Side-chain recognition between a nanobody and a bacterial cystatin domain-containing protein

The target is a bacterial cystatin domain-containing protein, possibly a single domain of it: MSNNSIPGGWTAFNFDLTPEAKKVFTEAVNLVGVTYTPFAFATQVVAGTNYSFLAKAQTVVPNAQTRVVKLHIYQPPQGQPHITQIIDIQP

The starting nanobody, numbered sequentially rather than by an antibody scheme, is: QLQLVESGGGLVQAGGSMRLSCAASGFTDDDELGWHRQAPGKQRELVAKILDDVIKYDDSVKGRFTISRDNTKNTVYLQMNSLKVEDTAVYYCAAIVFNSGDSKDYWGQGTQVTVSS

This is the structural model for those sequences.
Amino acid sequence: MSNNSIPGGWTAFNFDLTPEAKKVFTEAVNLVGVTYTPFAFATQVVAGTNYSFLAKAQTVVPNAQTRVVKLHIYQPPQGQPHITQIIDIQP
Amino acid sequence: QLQLVESGGGLVQAGGSMRLSCAASGFTDDDELGWHRQAPGKQRELVAKILDDVIKYDDSVKGRFTISRDNTKNTVYLQMNSLKVEDTAVYYCAAIVFNSGDSKDYWGQGTQVTVSS
Repeated sequence: MSNNSIPGGWTAFNFDLTPEAKKVFTEAVNLVGVTYTPFAFATQVVAGTNYSFLAKAQTVVPNAQTRVVKLHIYQPPQGQPHITQIIDIQP
Repeated sequence: QLQLVESGGGLVQAGGSMRLSCAASGFTDDDELGWHRQAPGKQRELVAKILDDVIKYDDSVKGRFTISRDNTKNTVYLQMNSLKVEDTAVYYCAAIVFNSGDSKDYWGQGTQVTVSS
């Protein structure tokens, strides 16, 4: 059906990051030695919101290859979002 | 043309203050801007970042450093107070431009901050 899916279901990936998704990513992602740049996201309604971001990841060293990761970030109804999982996506 | 140019670094005594500036030409208020630092032999680490009303600090600088942004001048600042020797590093201005399907990060050349005891 439309975007009114079953509660707790994931949306499809959206390649246009909304202002809210950008803010969630900015607040939750604290990087030591790796740069993440998101290119798509999906959400799941829970008590709060789960975010799934697809992102390019590059270790901040010379000649590092770009990887693709999935970052899961939980935004509680109150409080700050935080990363719950980072998954390397293999070819 | 998108460009990040840092200024304001130098030598300062422990306990002192310093303000870094970053001219962020071509960036908009929809872009993430921030400061990272890299001490010799260490990985580059986040110091502070800002996007709209969202501000994030690394725990090691919280309460001592303040990031701010002047959109009329396309400039981001880092006010550093109560400086410690451990804050000695090259400080880099950084940005993320969130594009549909092709978000990118940008980095300045860096400015040295040296805190002497």

All structures here are modeled, and every effect on binding is a prediction drawn from them, not a measurement.

The first mutant carries K56->R in the binder's CDR2, and predicted affinity increases. The lysine only grazes target E27 and Q80, whereas the arginine hydrogen-bonds to the backbone of target E27 and A28, at the end of a helix. Guanidinium groups suit the exposed carbonyls of helix ends, but the gain may also arise elsewhere, since binder H36 and L46 now engage target L31. The mutant becomes the incumbent, the design on which further mutations are made.

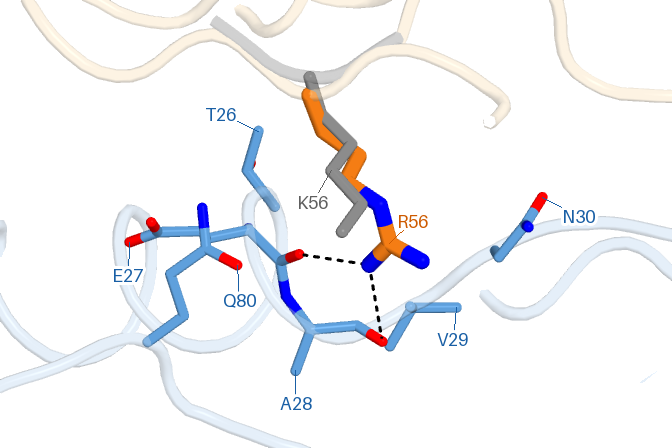
K56->R beside target T26 to N30 and Q80, with the old side chain gray, the new one orange and target residues blue. Each close-up shows one of several predicted models, with close polar atoms joined by dashes; the text counts only contacts that most of the models share.

In CDR3, D105->F is computed to be favorable. The aspartate lies against target T37, while the phenylalanine covers both T35 and T37 on that strand. Threonine methyl groups plausibly suit an aromatic ring better than a carboxylate, which is costly to strip of water. Binder W107 also reaches target V60, and binder D30 forms a salt bridge with target K22. F105 is carried forward.

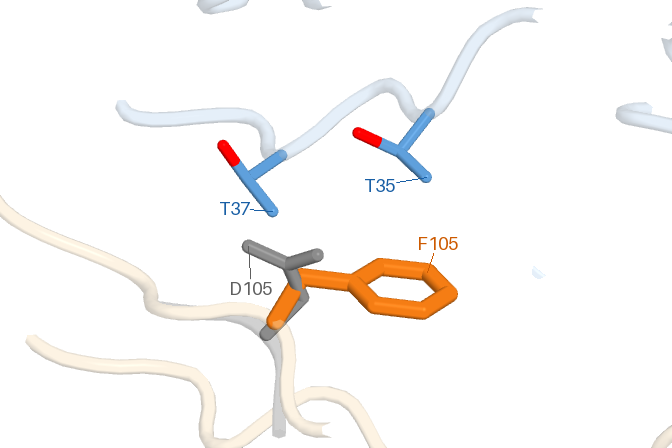
D105->F with target T35 and T37.

Combining D52->S and D53->G in CDR2 with F105->E in CDR3 sharply decreases predicted affinity. The salt bridges from the aspartates to target K23 disappear. The glutamate hydrogen-bonds to target T35 and still meets T37, but it puts back a charge where the ring is preferred, and binder W107 leaves target V60. Either region could account for the loss. The incumbent stands.

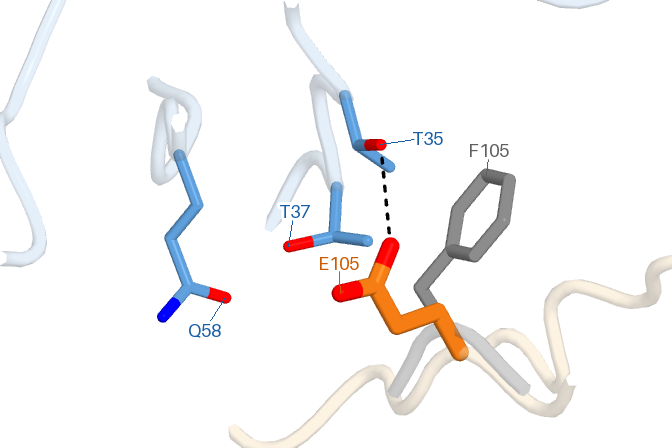
F105->E with target T35, T37 and Q58.

The CDR2 mutation V54->F is computed to be strongly unfavorable and is discarded. Valine nestles against K23, T26 and E27 of the target helix. Phenylalanine keeps T26 and E27 but loses K23, while binder D52 stops packing against that lysine and binder D30 parts from target K22. The larger ring may disturb the loop's fit, although these modest changes do not fully explain so large a penalty.

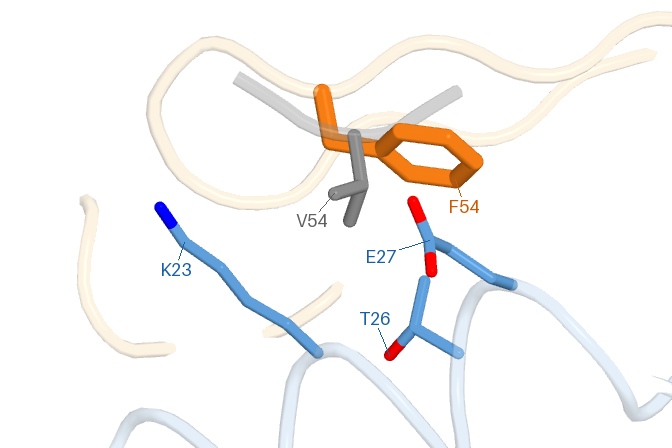
V54->F with target K23, T26 and E27.

With K104->Y in CDR3, predicted affinity is essentially unchanged. Both side chains merely brush target T37, so the ring finds little to work with, and the incumbent remains. The bridge between binder D30 and target K22 vanishes here at no evident cost, which suggests that it contributes little.

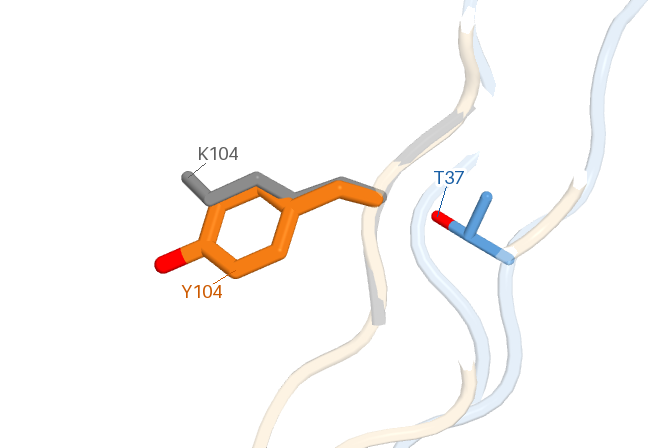
K104->Y with target T37.

The mutation I55->T in CDR2 is computed to be neutral. Isoleucine and threonine alike make only marginal contact with target E27, so the added hydroxyl gains no partner on the target. Although its neighbors in the chain engage the helix, this position appears peripheral. I55 stays.

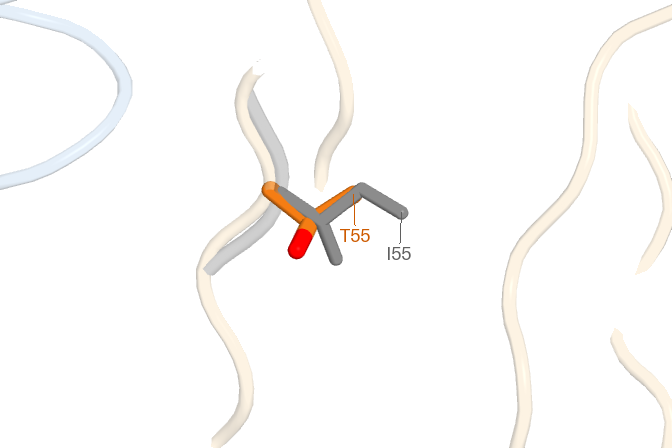
I55->T, with no target residue near enough to be drawn.

Trimming CDR3 with S103->G leaves predicted affinity about where it was. Serine rests against target T37 and hydrogen-bonds to the backbone of target P38. Glycine gives up those contacts but keeps a main-chain bond to target K56. New hydrogen bonds, from binder N99 to target L17 and from binder D102 to target K56, may compensate. The mutation is not adopted.

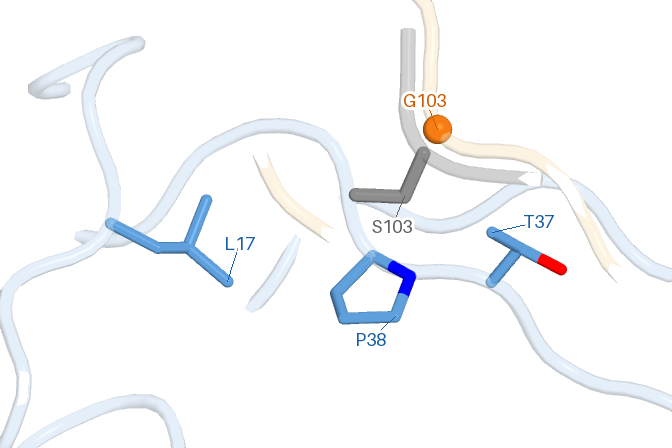
S103->G with target L17, T37 and P38.

The CDR3 mutant F98->W shows no appreciable change in predicted affinity. Phenylalanine sits among target L17, K22 and P38, where a loop, the helix and a strand come together. Tryptophan holds the same partners and adds target F25. This largely nonpolar site seems to accept a bigger ring without rewarding it, and F98 is retained.

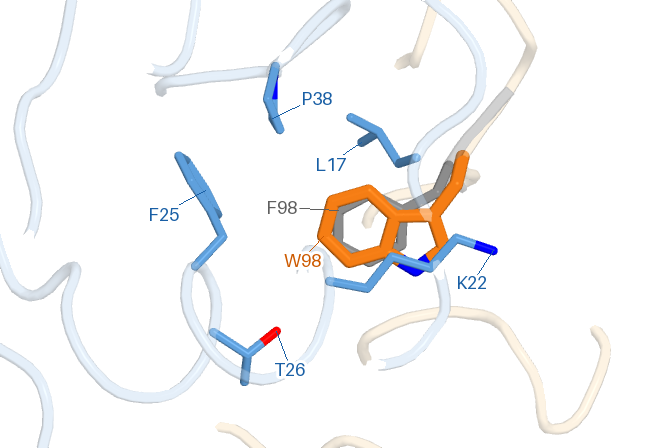
F98->W with target L17, K22, F25, T26 and P38.

Together, L51->D and Y57->S in CDR2 and S100->Y in CDR3 are computed to be highly unfavorable. The nanobody adopts a different pose. Leucine lies across target K22, K23 and T26, but the aspartate finds no lasting contact. The serine's hydrogen bonds to target F15 and D16 give way to a tyrosine that skims target T59, while binder position 57 has no steady partner in either form. Losing nonpolar cover on the helix is a plausible cause, though it is not isolated here. None of these mutations is kept.

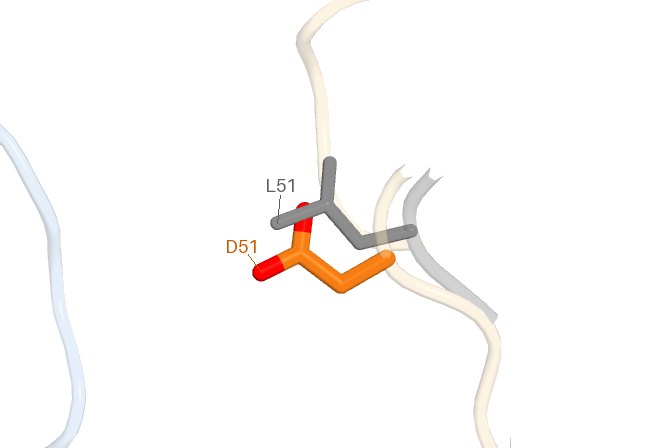
L51->D, with the old binder laid onto the new pose and no target residue near enough to be drawn.

Predicted affinity holds steady with N99->S in CDR3. The asparagine has no consistent contact with the target, and the serine only just reaches target F15. With little to lose or gain at this position, the incumbent is unchanged.

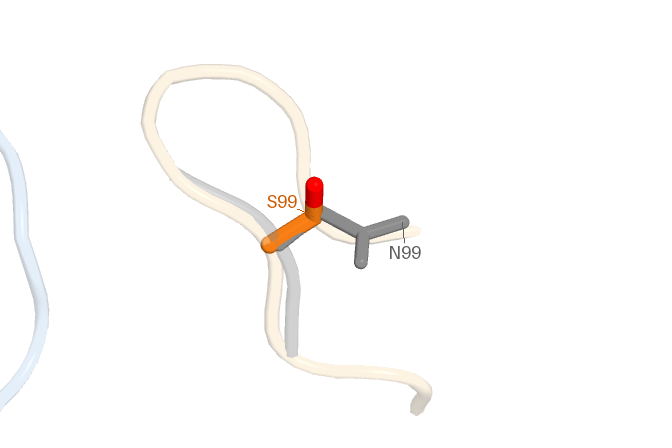
N99->S, with no target residue close enough to show.

When CDR3 receives F98->P, predicted affinity decreases steeply. Proline keeps none of the ring's packing against target L17, K22 and P38. The pose shifts, and the main-chain bond between binder R44 and target G33 breaks. Since tryptophan is tolerated here, the site probably needs a large nonpolar side chain, although proline may also distort the loop's backbone. The mutant is set aside.

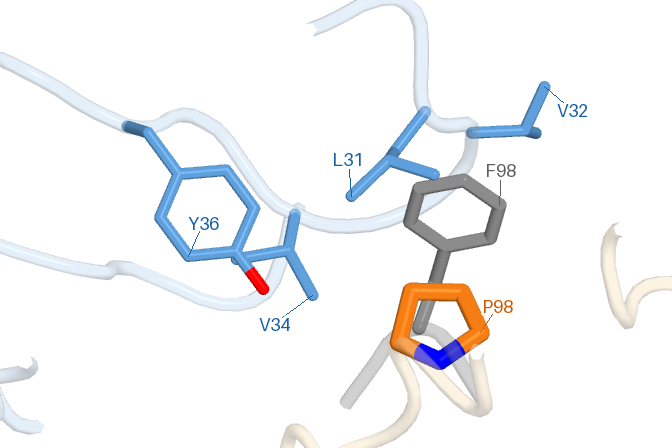
F98->P, with the old binder laid onto the new pose and target L31, V32, V34 and Y36 drawn.

In CDR2, R56->V is computed to make little difference. Valine still leans on target E27 but cannot make the arginine's hydrogen bonds to the backbone of E27 and A28. Those bonds therefore look dispensable in this background, despite the earlier gain with arginine. The incumbent keeps R56.

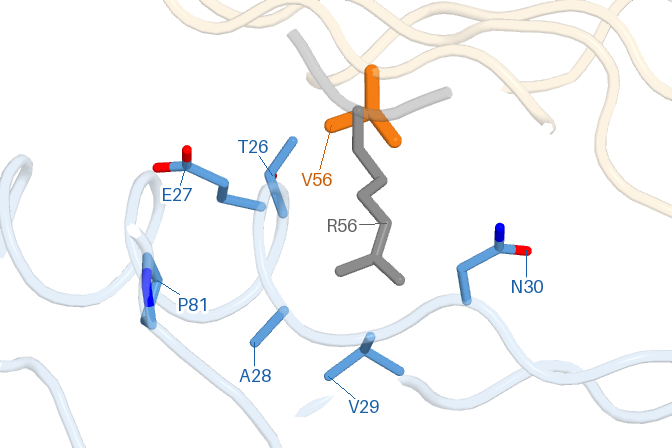
R56->V with target T26 to N30 and P81.

A mutant with I96->R, S100->P and S103->N, all in CDR3, is computed to be favorable. Isoleucine scarcely reaches target F25 and Y36, whereas arginine lies along F25 and T37 and hydrogen-bonds to the Y36 backbone. Asparagine preserves the serine's bonds to target P38 and K56, and trades contact with T37 for packing and further hydrogen bonding at that lysine. Proline forfeits the bonds to target F15 and D16. Longer side chains that both pack and bond against the strands may outweigh that loss, but no single mutation can be credited. This mutant becomes the incumbent.

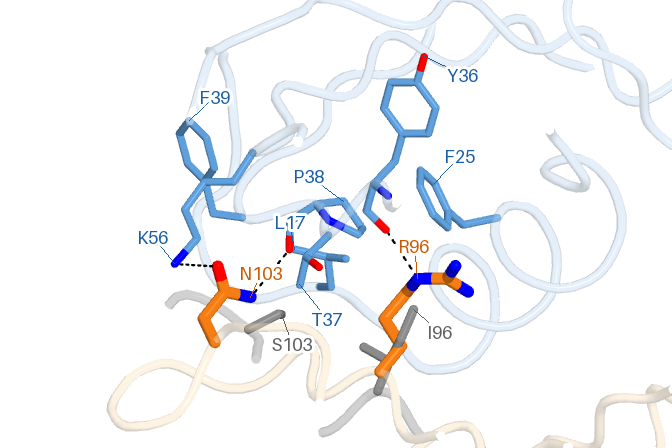
S103->N and I96->R with target L17, F25, Y36 to F39 and K56.

The reversion R56->K in CDR2 has no clear effect on predicted affinity. Lysine gives up the bond to the backbone of target E27, but stays against that residue and hydrogen-bonds to target Q80. One polar contact may substitute for another, and arginine's earlier advantage seems to depend on the surrounding sequence. R56 remains in place.

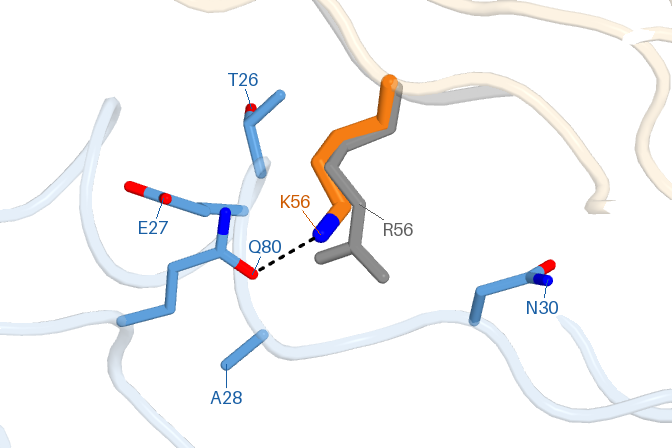
R56->K with target T26, E27, A28, N30 and Q80.

For K49->H in CDR2, the computed effect is neutral. Lysine hydrogen-bonds to target N30 and to the backbone of T26 and V29, while histidine keeps only the bond and packing at T26. Framework contacts with target L31 and G33 reappear and may offset the difference. The incumbent is retained.

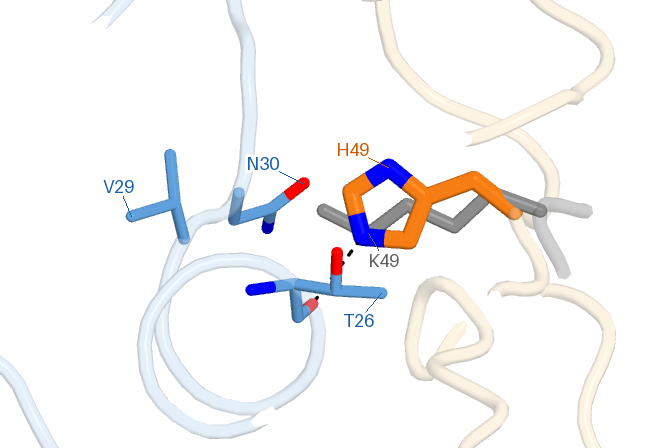
K49->H with target T26, V29 and N30.

Introducing E32->L in CDR1 along with F98->R and N99->E in CDR3 greatly decreases predicted affinity. The mutant cannot be placed reliably on the target, so its contacts are unknown. In the incumbent, E32 hydrogen-bonds to target T26, F98 occupies the site by target L17, K22 and P38, and N99 hardly participates. Removing a polar partner and bringing a positive charge near target K22 could both be harmful, but their shares cannot be separated. The mutant is dropped.

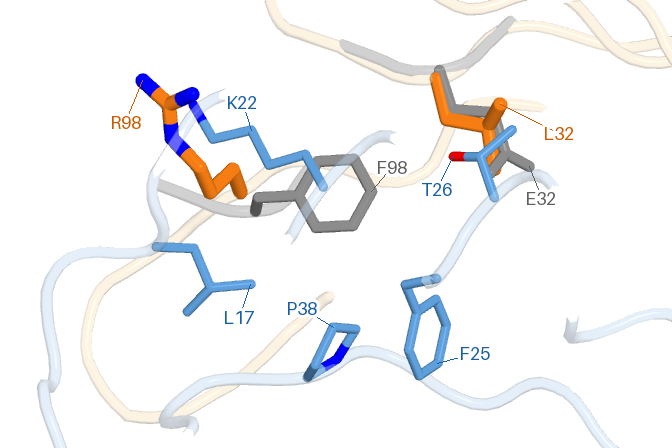
F98->R and E32->L, with the mutant laid onto the earlier design's pose beside target L17, K22, F25, T26 and P38.

The combination of D30->Y and E32->Y in CDR1 with R96->L in CDR3 is computed to be markedly unfavorable. Each new side chain finds a surface: binder Y30 on target P19, Y32 on target T26 and L96 on target P38. However, the hydrogen bonds from binder E32 to target T26 and from binder R96 to the target Y36 backbone are gone, as is framework packing on target V32 and N30. Added nonpolar contact may be a poor replacement for these directed bonds. The incumbent stays.

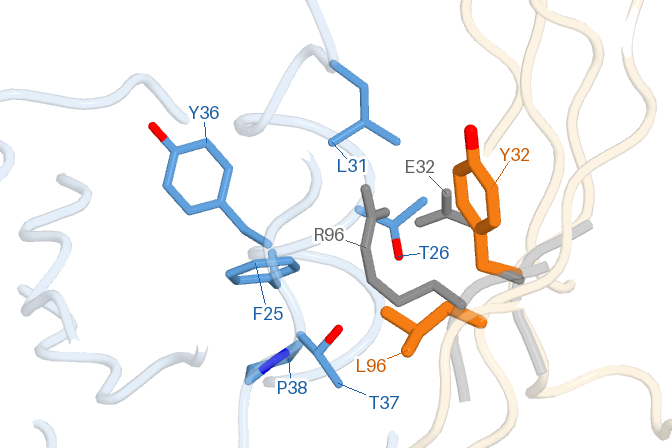
R96->L and E32->Y with target F25, T26, L31, Y36, T37 and P38.

Shortening the CDR2 side chain with R56->S leaves predicted affinity much the same. Serine loses the backbone bond to target E27 and has only glancing contact with it. Together with the valine and lysine mutants, this suggests a permissive position once the rest of the interface is established. The serine is not carried forward.

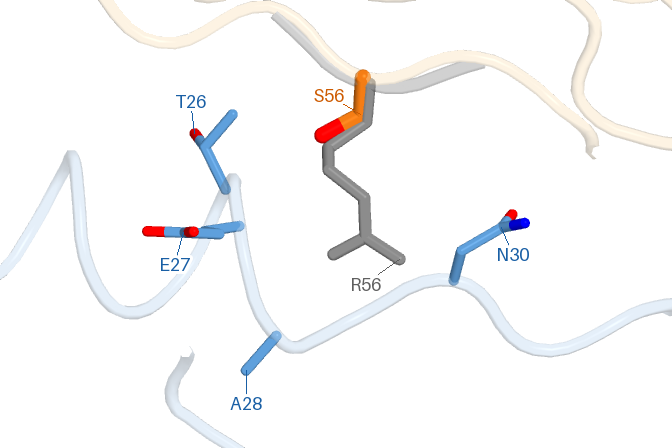
R56->S with target T26, E27, A28 and N30.

In CDR3, N103->E is computed to be neither favorable nor unfavorable. Glutamate forms a salt bridge with target K56, keeps the main-chain bond to it and meets target F39, but loses the asparagine's bond to the P38 backbone. The charge pair may simply repay that loss and the cost of desolvation. N103 is kept.

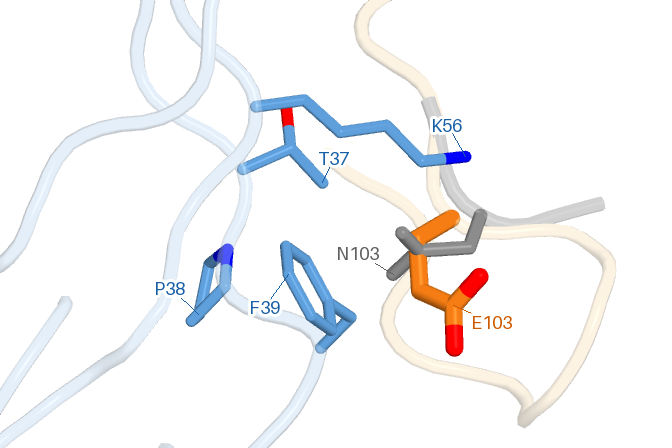
N103->E with target T37, P38, F39 and K56.

The best design overall carries K56->R, I96->R, S100->P, S103->N and D105->F. Its interface is modeled with confidence, and its predicted binding is far better than that of the starting nanobody. Its sequence is: QLQLVESGGGLVQAGGSMRLSCAASGFTDDDELGWHRQAPGKQRELVAKILDDVIRYDDSVKGRFTISRDNTKNTVYLQMNSLKVEDTAVYYCAARVFNPGDNKFYWGQGTQVTVSS

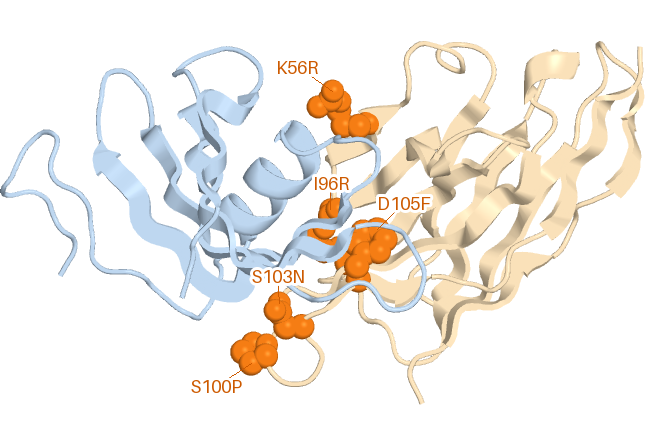
The final complex, with the target pale blue, the binder pale orange and the side chains that differ from the start as orange spheres.

The predictions favor a binder that holds the target's helix and its neighboring strands at once. On the helix, they favor aliphatic side chains of modest size at binder positions 51 and 54, acids at 52 and 53 facing target K23, and hydrogen-bonding residues at 32 and 49 facing target T26. Between helix and strand, binder position 98 calls for a large aromatic, either phenylalanine or tryptophan. Along the strands, the preferred set is a ring at 105 near target T35, an arginine at 96 reaching the target Y36 backbone, and a residue at 103 whose main chain bonds to target K56. The preferences at 32, 51, 52, 53 and 96 rest on combined mutations and are less certain.

The predictions disfavor proline at binder position 98 and a bulky ring at 54. They also disfavor mutants that put charge at the nonpolar contacts 51, 98 and 105 or remove the polar partners of target K23 and T26. Binder positions 55, 99 and 104, and in the improved designs 56 and 103, accept the single substitutions tried, and an extra modeled contact there is not in itself a reason to expect tighter binding.